Biochemist: The target is a MoaD family protein from Syntrophomonadaceae.

Target sequence: MKVLFFATLRKVTGCTETEVHGPADLEGVLRELGARYGSAFKEKVFPDGQLSRDVMVMINGHAVEHLGGSKAVVNEDDTIAIFPRLAGG

Starting nanobody: QVQLVETGGGLVQAGGSLRLSCVASGGTFSIDESGWFRQAPGKERDFVAGIIFIFDYPYYQDSVKGRFTISRDNAKNTVYLQMNSLKPEDTAVYYCKAEVDSGGPFLDSEYVWGRGTLVTVSS

Structural biologist: All the structures and outcomes here are computed predictions about the interface, not measurements.

Biochemist: Before I order isoleucine in place of the binder's Glu33, numbering sequentially along each chain, does it hurt binding?

Structural biologist: No, it's predicted to be essentially neutral. In CDR1, glutamate lies against target Leu86, and isoleucine reaches Phe83 too. Other contacts are traded around the target's tail, where binder Lys97 moves its hydrogen bond from the backbone of Leu86 to that of Ala87. The start remains the running best.

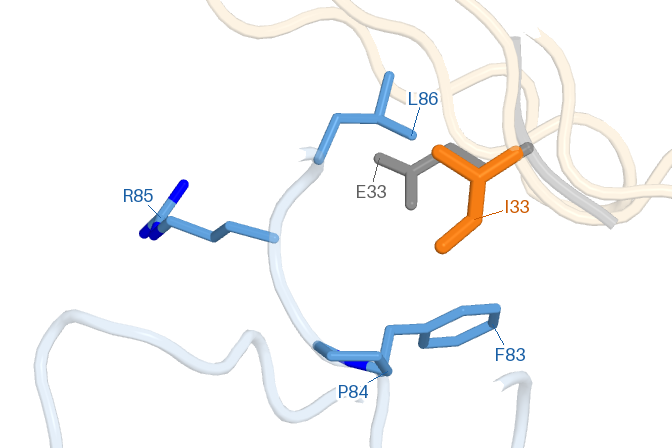
Isoleucine (orange) in place of Glu33 (gray), with target residues Phe83 to Leu86 in blue. These views use one predicted model apiece and draw its polar contacts as dashes; the text counts only contacts that most of the models share.

Biochemist: Would it bind better or worse with threonine in place of Asp101?

Structural biologist: Neither, it's expected to be similar. This CDR3 residue exchanges a salt bridge with target Arg10 for a hydrogen bond, which may be an adequate substitute. Asp101 stays.

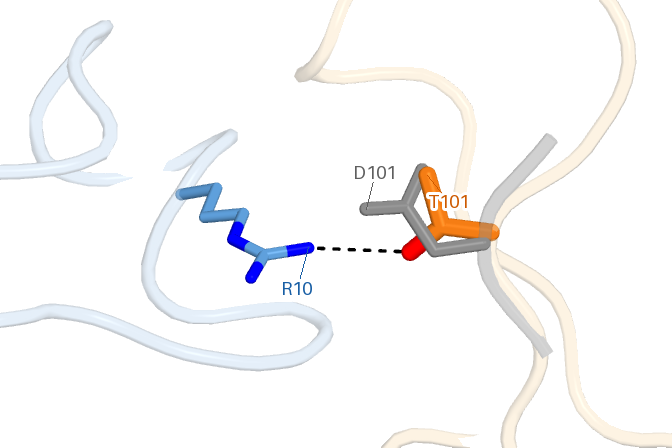
Threonine in place of Asp101, beside target Arg10.

Biochemist: What's the verdict on alanine in place of Ser34?

Structural biologist: Neutral, with predicted binding about the same. Either small CDR1 side chain only grazes target Leu86, so the hydroxyl seems to matter little. The running best is unchanged.

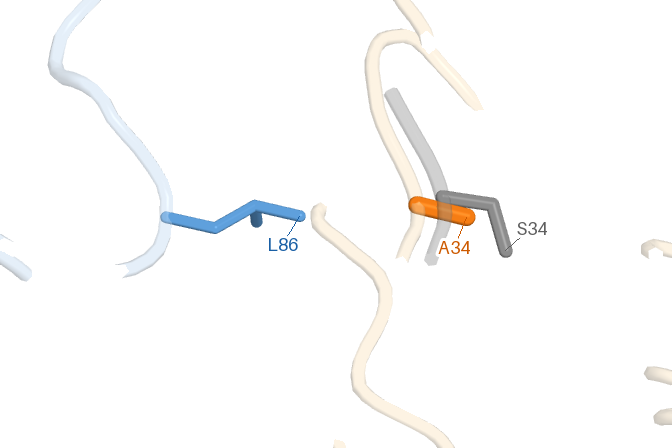
Alanine in place of Ser34, near target Leu86.

Biochemist: Does it hurt to combine valine in place of Glu33, alanine in place of Ser34 and tryptophan in place of Tyr57?

Structural biologist: Yes, predicted binding suffers, so none is kept. Binder Glu33 originally meets target Leu86, while Tyr57 in CDR2 covers target Met56, Met58 and Ala63. The variant can't be placed reliably on the target, so its contacts are unknown, and no single substitution can be blamed.

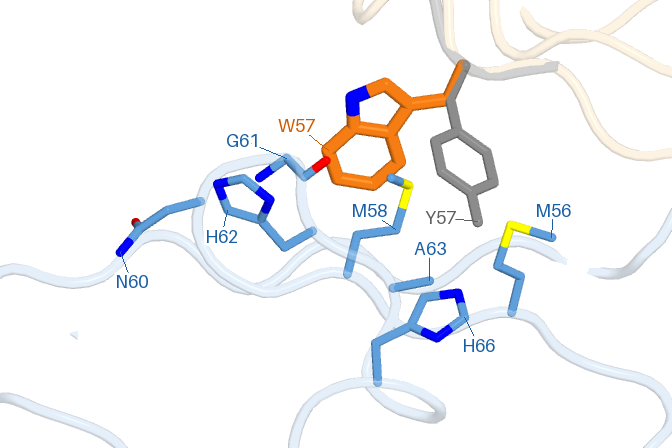
Tryptophan in place of Tyr57, overlaid on the earlier pose near target Met56, Met58 and Ala63.

Biochemist: Is binding better or worse with isoleucine in place of Glu99?

Structural biologist: Better, by prediction, making this the running best. The CDR3 residue keeps its contact with target Ala7 and adds Leu86, nonpolar neighbours that probably suit a hydrocarbon better than a carboxylate. Binder Phe106 also gains a backbone hydrogen bond to target Lys11, while binder Tyr111 leaves Leu86.

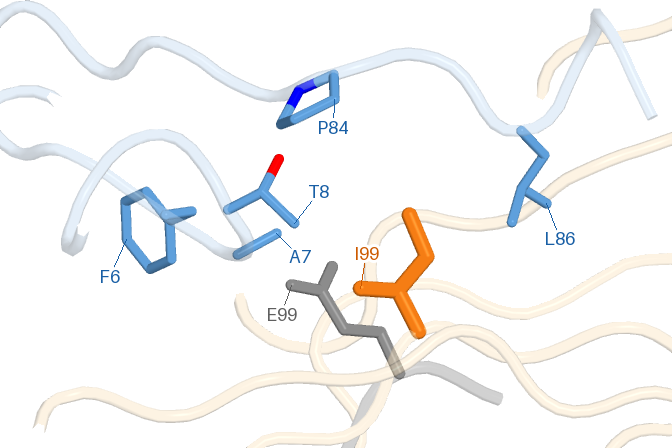
Isoleucine in place of Glu99, near target Ala7 and Leu86.

Biochemist: What's the verdict on isoleucine in place of Ser30, leucine in place of Ile52 and tryptophan in place of Tyr57?

Structural biologist: Favourable: modelled binding improves, and all three carry forward. The binder shifts, and in CDR2 residue 52 trades target Met56 for Phe6 while keeping Phe83. Tryptophan keeps target Met58 and exchanges Met56 and Ala63 for Asn60, Gly61, Thr79 and Ala81. Binder Phe55 moves onto target Leu4, Phe6 and Thr79, while residue 30 has no stable contact either way. The broad indole plausibly suits this patch, but this step doesn't isolate it, and it also appears in the earlier unfavourable combination.

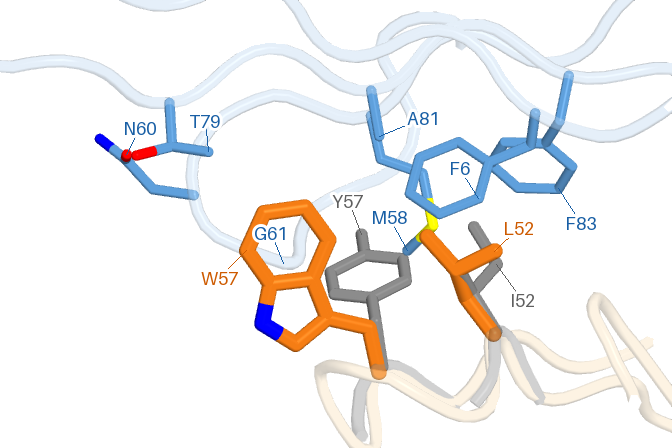
Tryptophan in place of Tyr57 and leucine in place of Ile52, with the old binder overlaid on the new pose, near target Phe6, Met58 and Phe83.

Biochemist: Before tyrosine in place of Ser102 goes on the order sheet, does it hurt binding?

Structural biologist: Yes, binding is predicted to suffer, so Ser102 stays. Neither residue holds onto the target, but further along CDR3, Pro105 loses its backbone hydrogen bond to target Arg10, and binder Phe106 comes off target Arg10 and Gly14. The bulky ring may alter the loop's shape.

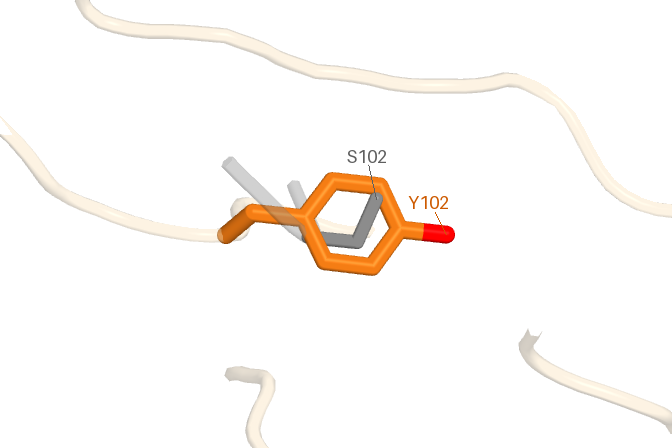
Tyrosine in place of Ser102, with no target residue close enough to show.

Biochemist: Better or worse with serine in place of Thr28?

Structural biologist: Neither, the prediction is similar. This CDR1 position makes no lasting target contact with either side chain, and the running best keeps threonine.

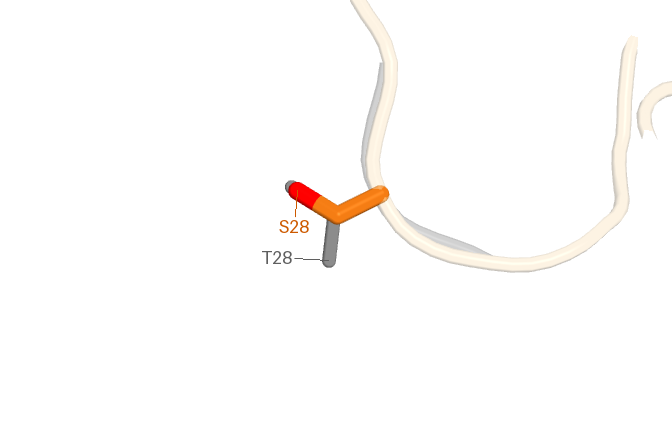
Serine in place of Thr28, with no target residue nearby.

Biochemist: What's the verdict on isoleucine in place of Glu33 in the current running best?

Structural biologist: Favourable: predicted binding improves, and it's kept. Both side chains now touch target Phe83 and Leu86, so the gain may come from removing a charge from a hydrophobic contact. Binder Asp32 also picks up target Ala7, while framework Phe47 loses Leu86. The same substitution is neutral in the starting design, so its value apparently depends on the surrounding residues and pose.

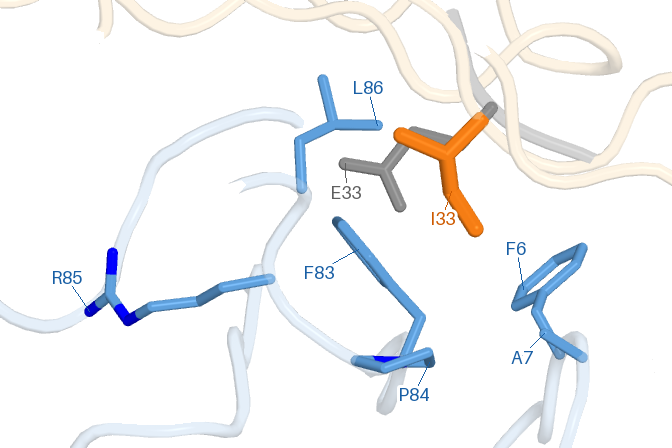
Isoleucine in place of Glu33, near target Phe6, Ala7, Phe83 and Leu86.

Biochemist: Would it hurt to order aspartate in place of Gly35, leucine in place of Pro58 and arginine in place of Tyr59?

Structural biologist: Yes, predicted binding suffers badly, and the set is dropped. In CDR2, Tyr59 rests on target Met56, Met58 and Phe83; arginine instead lies along the tail, Leu86 to Gly89, in a shifted pose. Binder positions 35 and 58 lose their faint contacts, and Ile33 loses target Phe83. Uncovering the hydrophobic patch could be costly, though the added carboxylate or lost proline may contribute.

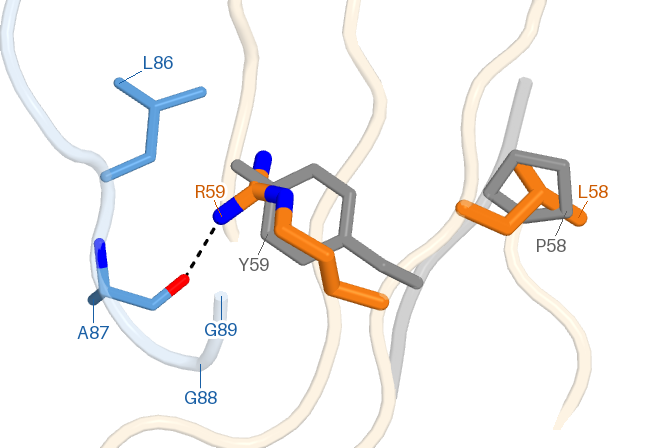
Arginine in place of Tyr59 and leucine in place of Pro58, with the old binder overlaid on the new pose, near target Leu86 to Gly89.

Biochemist: Would it bind better or worse with alanine in place of Gly50, glutamate in place of Leu52 and leucine in place of Lys97?

Structural biologist: Far worse, by prediction, so the running best stands. No trustworthy pose emerges, leaving only the old contacts to reason from. Binder Gly50 skims target Leu86, Leu52 sits against target Phe6 and Phe83, and Lys97 in CDR3 hydrogen-bonds to the target backbone at Leu86 and Gly88. Glutamate would bring charge to an aromatic patch, and leucine's side chain can't donate those bonds, but their shares can't be separated.

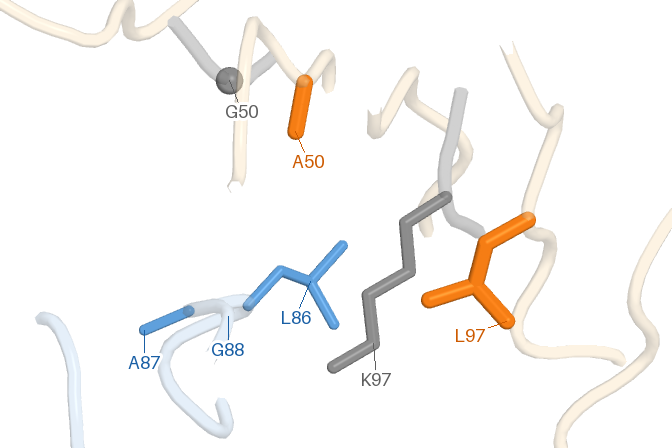
Leucine in place of Lys97 and alanine in place of Gly50, near target Leu86, Ala87 and Gly88.

Biochemist: What's the verdict on proline in place of Gly35, histidine in place of Phe106 and aspartate in place of Tyr111?

Structural biologist: Unfavourable, with weaker predicted binding, so none carries forward. Proline in CDR1 makes fuller contact with target Leu86. In CDR3, however, Phe106 spans target Arg10, Gly14, Cys15 and Thr16, whereas histidine merely brushes Lys11, and aspartate gives up tyrosine's contact with target Gly89. The lost aromatic packing may outweigh the gains.

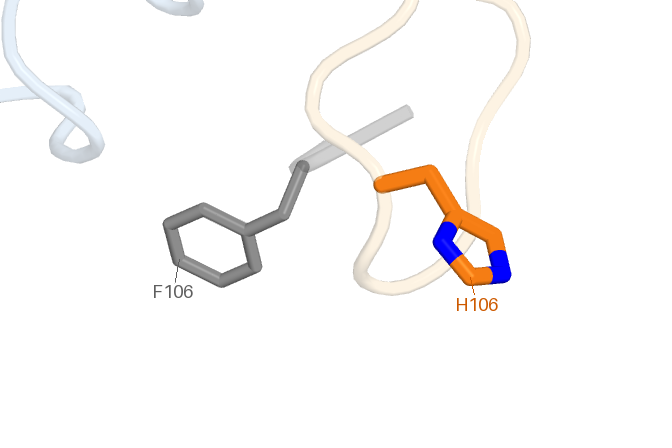
Histidine in place of Phe106, with the old binder overlaid on the new pose and no target residue close enough to show.

Biochemist: Before I order valine in place of Gly50, does it hurt binding?

Structural biologist: Yes, modelled binding weakens, and glycine stays. Valine in CDR2 presses on target Leu86, which glycine hardly reaches, but binder Tyr59 trades target Met58 and Phe83 for Ala63 and a hydrogen bond to Glu65. The extra bulk seems to displace a more useful contact.

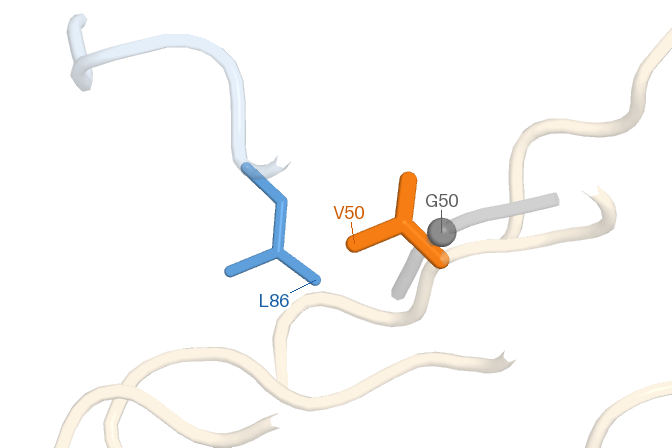
Valine in place of Gly50, beside target Leu86.

Biochemist: Better or worse with alanine in place of Ser34, tryptophan in place of Phe53 and tyrosine in place of Phe55?

Structural biologist: Better, as computed, and this becomes the running best. The contacts don't explain why. Before and after, residue 34 grazes target Leu86, and in CDR2 residue 53 has no settled contact while residue 55 lies on target Leu4 and Phe6. The credit belongs to the set.

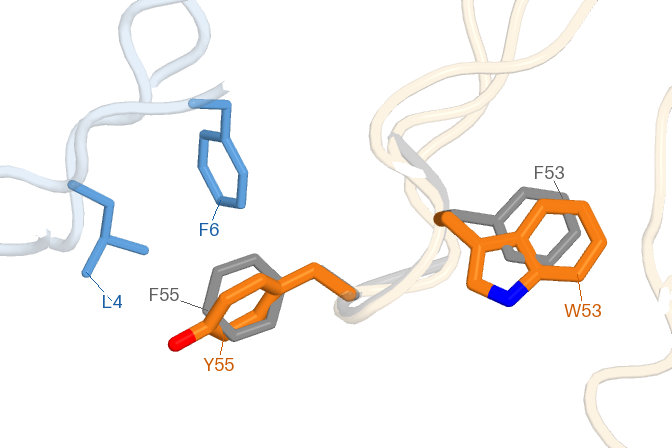
Tyrosine in place of Phe55 and tryptophan in place of Phe53, with target Leu4 and Phe6.

Biochemist: What's the verdict on phenylalanine in place of Tyr59?

Structural biologist: Neutral, with little change in expected binding. Both rings cover target Met56, Met58 and Phe83, suggesting that the ring matters more than the hydroxyl. Tyr59 stays.

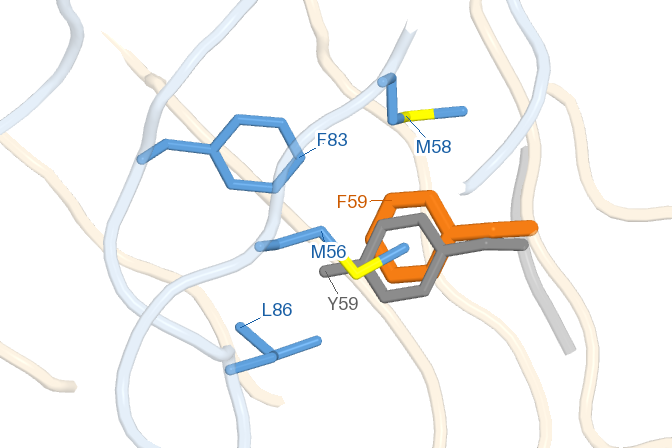
Phenylalanine in place of Tyr59, near target Met56, Met58 and Phe83.

Biochemist: If I order phenylalanine in place of Trp57, does binding suffer?

Structural biologist: Yes, the predicted loss is large, so tryptophan stays. The smaller ring keeps target Met58 but loses Asn60, Gly61, Thr79 and Ala81, and binder Ile54 comes off target Phe6. This step isolates position 57, and suggests that this pose needs the indole's reach.

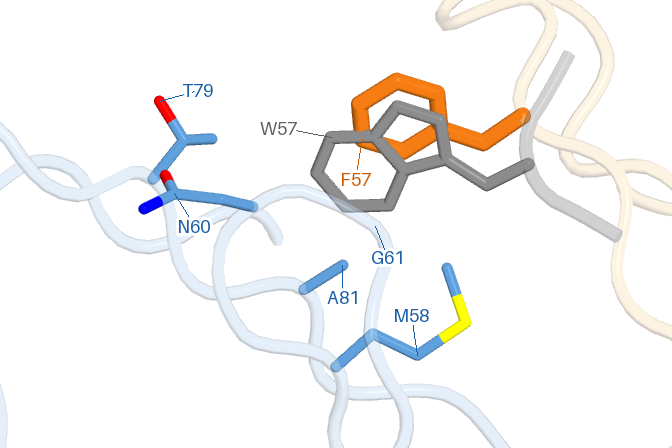
Phenylalanine in place of Trp57, with target Met58, Asn60, Gly61, Thr79 and Ala81.

Biochemist: Which design is best overall?

Structural biologist: The one carrying Ile30, Ile33, Ala34, Leu52, Trp53, Tyr55, Trp57 and Ile99. It's predicted to bind far better than the start, with a confidently modelled interface.

Final sequence: QVQLVETGGGLVQAGGSLRLSCVASGGTFIIDIAGWFRQAPGKERDFVAGILWIYDWPYYQDSVKGRFTISRDNAKNTVYLQMNSLKPEDTAVYYCKAIVDSGGPFLDSEYVWGRGTLVTVSS

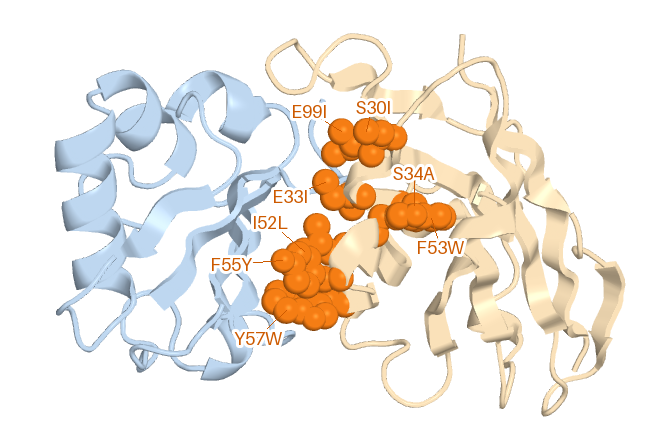
The final complex, with the target pale blue, the binder pale orange and side chains that differ from the start as orange spheres.

Biochemist: So what does this target want from a binder?

Structural biologist: The predictions favour hydrophobic cover for its strands. That means binder Trp57 reaching from target Met58 to Thr79 and Ala81, tyrosine or phenylalanine at 59 over target Met56, Met58 and Phe83, and binder Leu52, Ile54 and Tyr55 around target Phe6. Beside target Leu86, they prefer isoleucine to glutamate at binder position 99 and, in this pose, at 33.

Polar contacts complete the modelled interface: binder Lys97 bonds to the tail's backbone, Asp32 and Asp101 pair with target Arg10, and Asp108 pairs with target Lys11. Threonine at 101 does about as well in the starting design. Binder Phe106 adds a ring against target Arg10 and Gly14 to Thr16.

The predictions argue against a smaller ring at binder position 57, valine at 50 and tyrosine at 102. Less certainly, since these come only in combinations, they discourage charge at 35, 52, 59 or 111, and giving up Lys97 or Phe106.